The target is the protein with UniProt accession Q8C9A2.

Target sequence: PPEETLSLWKGEQARLKARVVDRDTEAWQRDPSFSGLQKVGGVDVSFVKGDSVRACASLVVLSYPELKVVYEDSRMVGLKAPYVSGFLAFREVPFLVELVQRLQEKEPDLMPQVVLVDGNGVLHQRGFGVACHLGVLTELPCIGVAKKLLQVDGLENNALHKEKIVLLQAGGDTFPLIGSSGTVLGMALRSHDHSTKPLYVSVGHRISLEVAVRLTHHCCRFRIPEPIRQADIRSREYI

Starting nanobody, numbered sequentially along its chain: QVQLQESGGGLVQAGGSLRLSCTTSGFTFSSYLFSWFRQAPGEEREFVGDISWSGDTLYYADSVKGRFTISRDNAKNTFYLQMNSLKTEDTAVYYCARWSTKSSGKGYDNWYDPWGQGTQVTVSS

Every structure and binding outcome here is computed rather than measured.

The first step changes W to V at binder position 111, in CDR3. Against the starting design, this variant loses heavily on predicted affinity. W111 rests against the target's P176, V184 and M187, whereas the valine variant has no reliably placed binding mode. Valine is probably too short to cover this hydrophobic surface. The starting design remains the current lead.

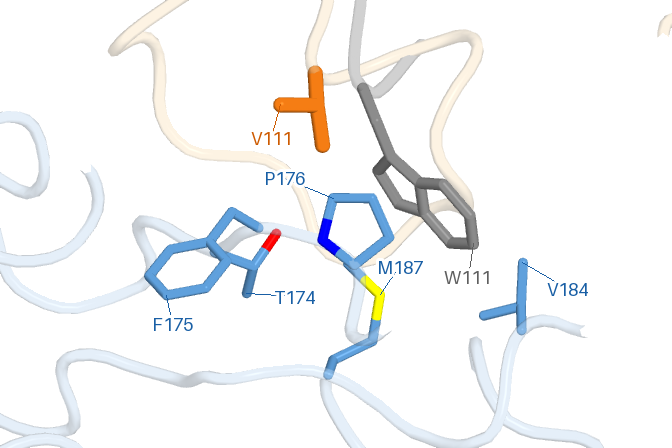
W to V at position 111, with the old side chain gray, the new one orange, and target residues including P176, V184 and M187 blue. These views use one predicted model apiece and draw its polar contacts as dashes; the discussion ignores those that don't recur across predictions.

W to N at position 53, in CDR2, versus the current lead: about equivalent in predicted binding. Asparagine gives up tryptophan's packing against the target's E163 but keeps the backbone hydrogen bond to it. This suggests that the tryptophan ring adds little net benefit here. The change is not kept.

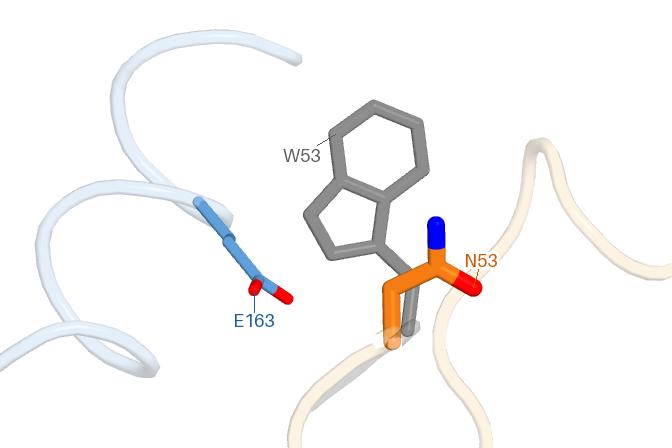
W to N at position 53, beside target residue E163.

With L to Q at position 33, in CDR1, the modelled interaction is greatly weakened. L33 lies against E163, K164 and L167 on a target helix, and the glutamine variant cannot be positioned with any certainty. Even charged residues have nonpolar stems, which may suit leucine better than a polar amide. Leucine stays.

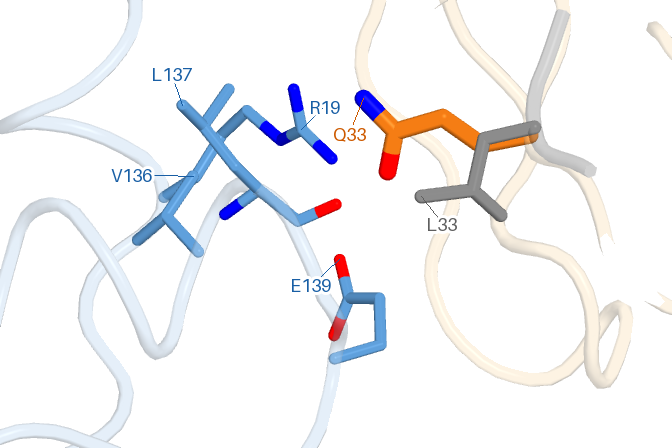
L to Q at position 33, with the old binder overlaid on the new pose and target residues R19, V136, L137 and E139 drawn.

The next step, W to Y at position 53, is classed as strongly affinity-enhancing in the prediction. Tyrosine keeps both the backbone hydrogen bond and the packing with the target's E163, while the binder's W111 gains contact with target F175. A smaller ring may fit the helix more comfortably, but such similar contacts do not explain so large a gain. This variant becomes the current lead.

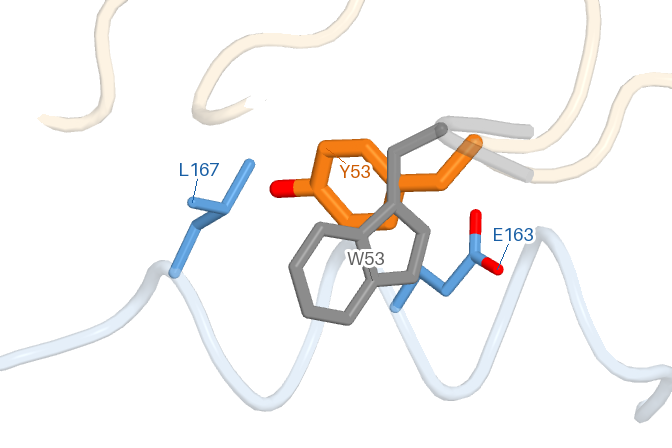
W to Y at position 53, with target residues E163 and L167.

Changing Y to N at position 59, in CDR2, pushes predicted binding sharply downward. Y59 sits against the target's G154 and S180 and hydrogen bonds to the backbone of I178 and S180. Asparagine only grazes G154, L160 and I178, so it seems too short to make those bonds. Elsewhere, the binder's L33, Y108 and W111 lose some packing, although its S103 gains a hydrogen bond to target T174. The change is dropped.

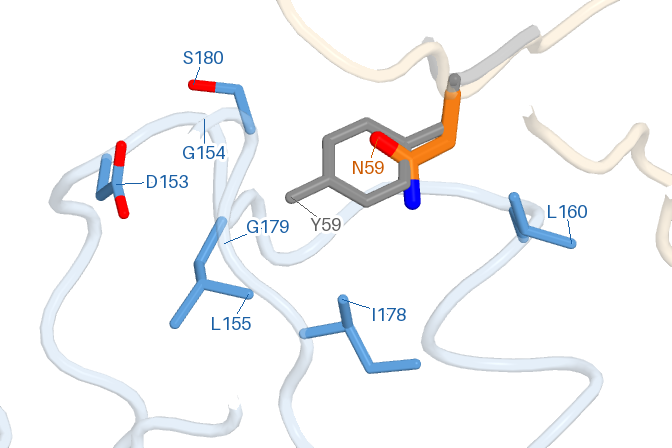
Y to N at position 59, with target residues including G154, L160, I178 and S180.

As a variant of the current lead, Y to F at position 59 is predicted to be a weaker binder. The ring still fits against the target's G154 and S180, and also meets I178 and G179, but without the hydroxyl it cannot hydrogen bond to their backbone. The loss is milder than with asparagine, suggesting that ring packing and hydrogen bonding both contribute. The lead is unchanged.

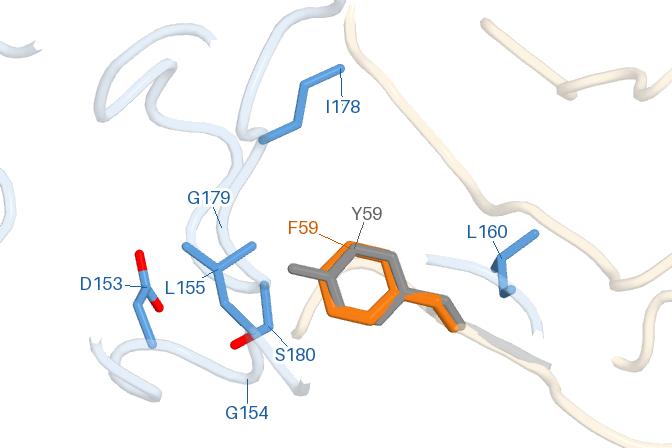
Y to F at position 59, with target residues including G154, I178, G179 and S180.

Against the current lead, S to L at position 100, in CDR3, roughly ties on predicted affinity. Neither residue makes lasting contact with the target, so the added hydrophobic bulk presumably has nothing to engage. The binder's L33 and T101 lose some contact with the target helix, at no evident cost. Serine is retained.

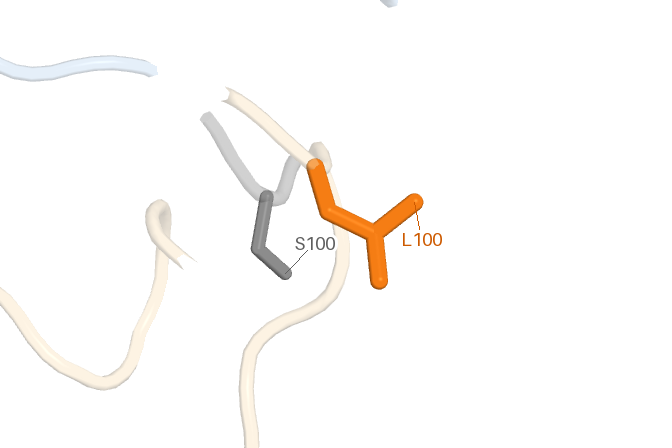
S to L at position 100, with no target residue near enough to be drawn.

Y to H at position 59 versus the current lead: slightly stronger in modelled binding. Histidine, another polar ring, keeps the packing with the target's G154 and S180 and the hydrogen bond to the I178 backbone, but not the one to S180. That target residue also loses a hydrogen bond with the binder's D62 and gains one with the backbone of binder Y60. This near-even trade does not clearly explain the small edge. H59 joins Y53 in the current lead.

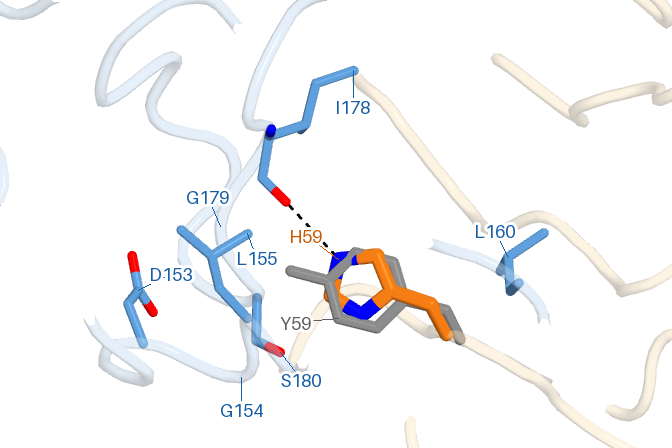
Y to H at position 59, with target residues including G154, I178 and S180.

With W to I at position 111, the predicted interaction is essentially preserved. In the current lead, W111 hydrogen bonds to the target's T174 and touches F175, P176 and M187, whereas isoleucine settles against L167 and F175. Other contacts rearrange too, including a new one between binder F37 and target I178. Isoleucine's extra carbon may let it find packing that valine cannot, although the two are tested in different leads. Tryptophan stays.

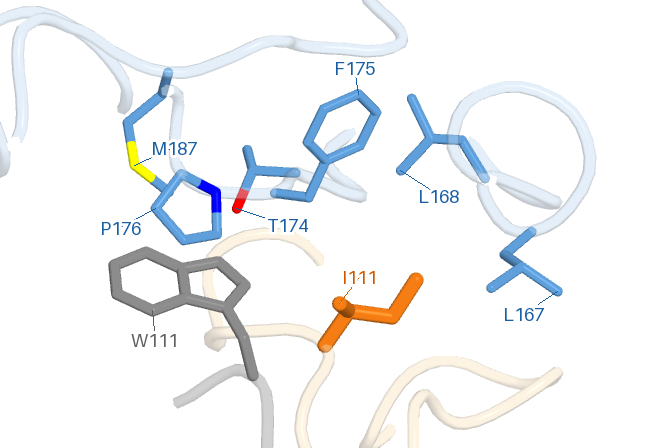
W to I at position 111, with target residues including L167, F175, P176 and M187.

The change of T to K at position 101, in CDR3, is classed as affinity-neutral in the prediction. Threonine's contact with the target's L167 gives way to packing and a salt bridge with D173. Charged groups must shed water to pair, and that cost, together with the lost contact, may cancel the benefit. The change is set aside.

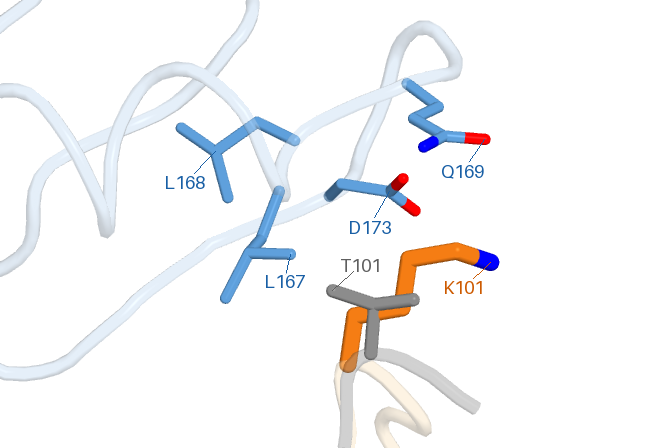
T to K at position 101, with target residues L167, L168, Q169 and D173.

Changing W to L at position 99, in CDR3, pushes predicted binding upward. Tryptophan lies against the target's F175 and P176, while leucine keeps F175 and trades P176 for K164. The binder's T101 gains a backbone-to-backbone hydrogen bond with target T174, and its K106 meets target E210. Binder W111 leaves T174 and F175 and picks up V184. The smaller side chain plausibly lets the whole loop settle better. L99 is carried into the current lead.

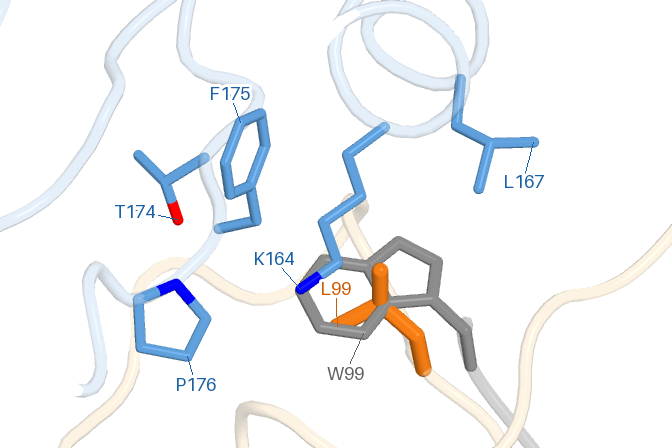
W to L at position 99, with target residues including K164, F175 and P176.

As a variant of the current lead, H to Y at position 59 is expected to bind about equally well. This reversal restores the hydrogen bonds from binder positions 59 and 62 to the target's S180 and removes the one from binder Y60. The two arrangements look nearly interchangeable, so histidine's earlier edge deserves little weight. H59 stays.

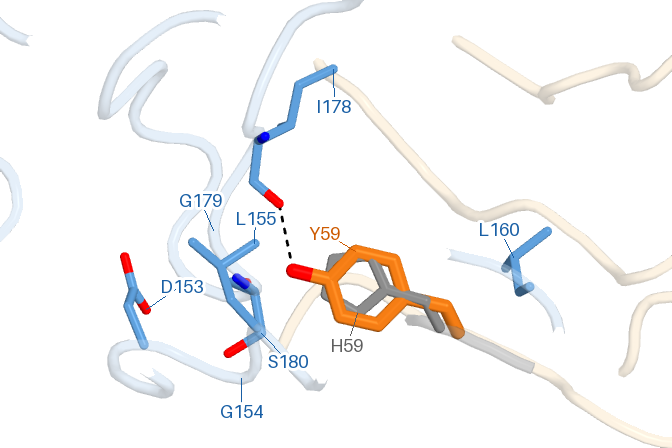
H to Y at position 59, with target residues including G154, I178 and S180.

Against the current lead, T to S at position 101 about ties on computed affinity. Serine keeps the hydrogen bond to the backbone of target L167 and the backbone pairing with T174. It still touches L168, while its other packing moves from L167 to D173. Threonine's methyl group therefore appears dispensable, but the change is not adopted.

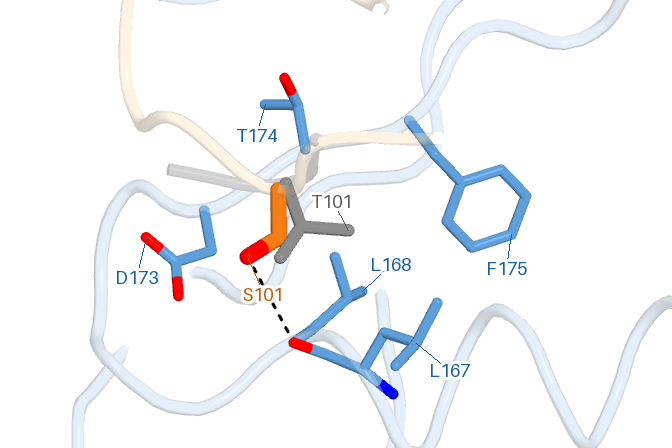
T to S at position 101, with target residues including L167, L168, D173 and T174.

L to I at position 99 versus the current lead: roughly equivalent in predicted binding. Isoleucine stays against the target's K164 but loses F175, and the binder's Y108 loses contact with target I178. A moderately sized hydrophobic side chain may matter more here than its exact branching. Leucine is kept.

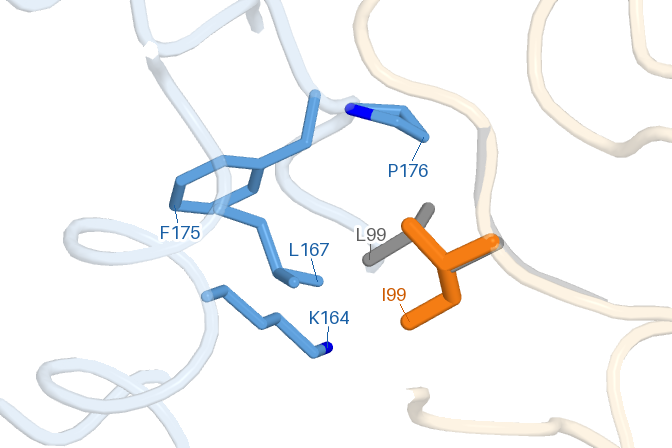
L to I at position 99, with target residues K164, L167, F175 and P176.

The best design of the series carries Y53, H59 and L99, and is predicted to bind far better than the start, with a confidently modelled interface.

Its sequence: QVQLQESGGGLVQAGGSLRLSCTTSGFTFSSYLFSWFRQAPGEEREFVGDISYSGDTLHYADSVKGRFTISRDNAKNTFYLQMNSLKTEDTAVYYCARLSTKSSGKGYDNWYDPWGQGTQVTVSS

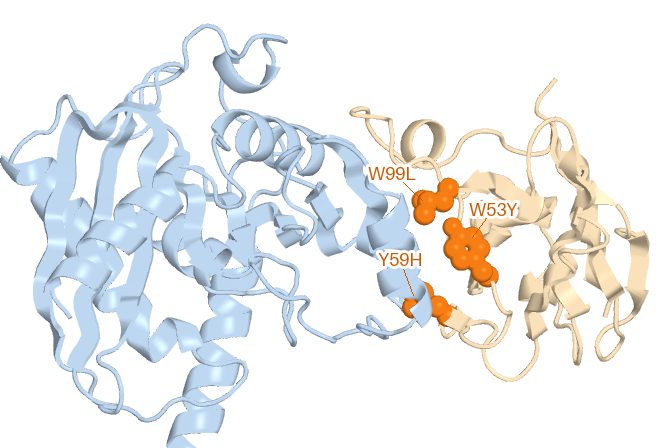
The whole final complex, with the target pale blue, the binder pale orange, and side chains that differ from the start as orange spheres.

The predictions favor a binder that covers the target helix from L160 to L167 and the nearby stretch from T174 to M187. Against the helix, they favor nonpolar leucine at binder position 33 and tyrosine at 53. The binder's D50 also forms a salt bridge with target K164, though no step tests it. Position 59 does best with a ring that can hydrogen bond to the backbone of target I178, either histidine or tyrosine. In CDR3, the preference is for leucine or isoleucine over tryptophan at 99, and for a substantial hydrophobic residue, tryptophan or isoleucine, at 111. Positions 100 and 101 tolerate the changes tried, but neither extra bulk at 100 nor a salt bridge from 101 improves predicted binding. The choices to avoid, on these predictions, are a polar amide at 33, a short side chain or a purely nonpolar ring at 59, and a residue as small as valine at 111.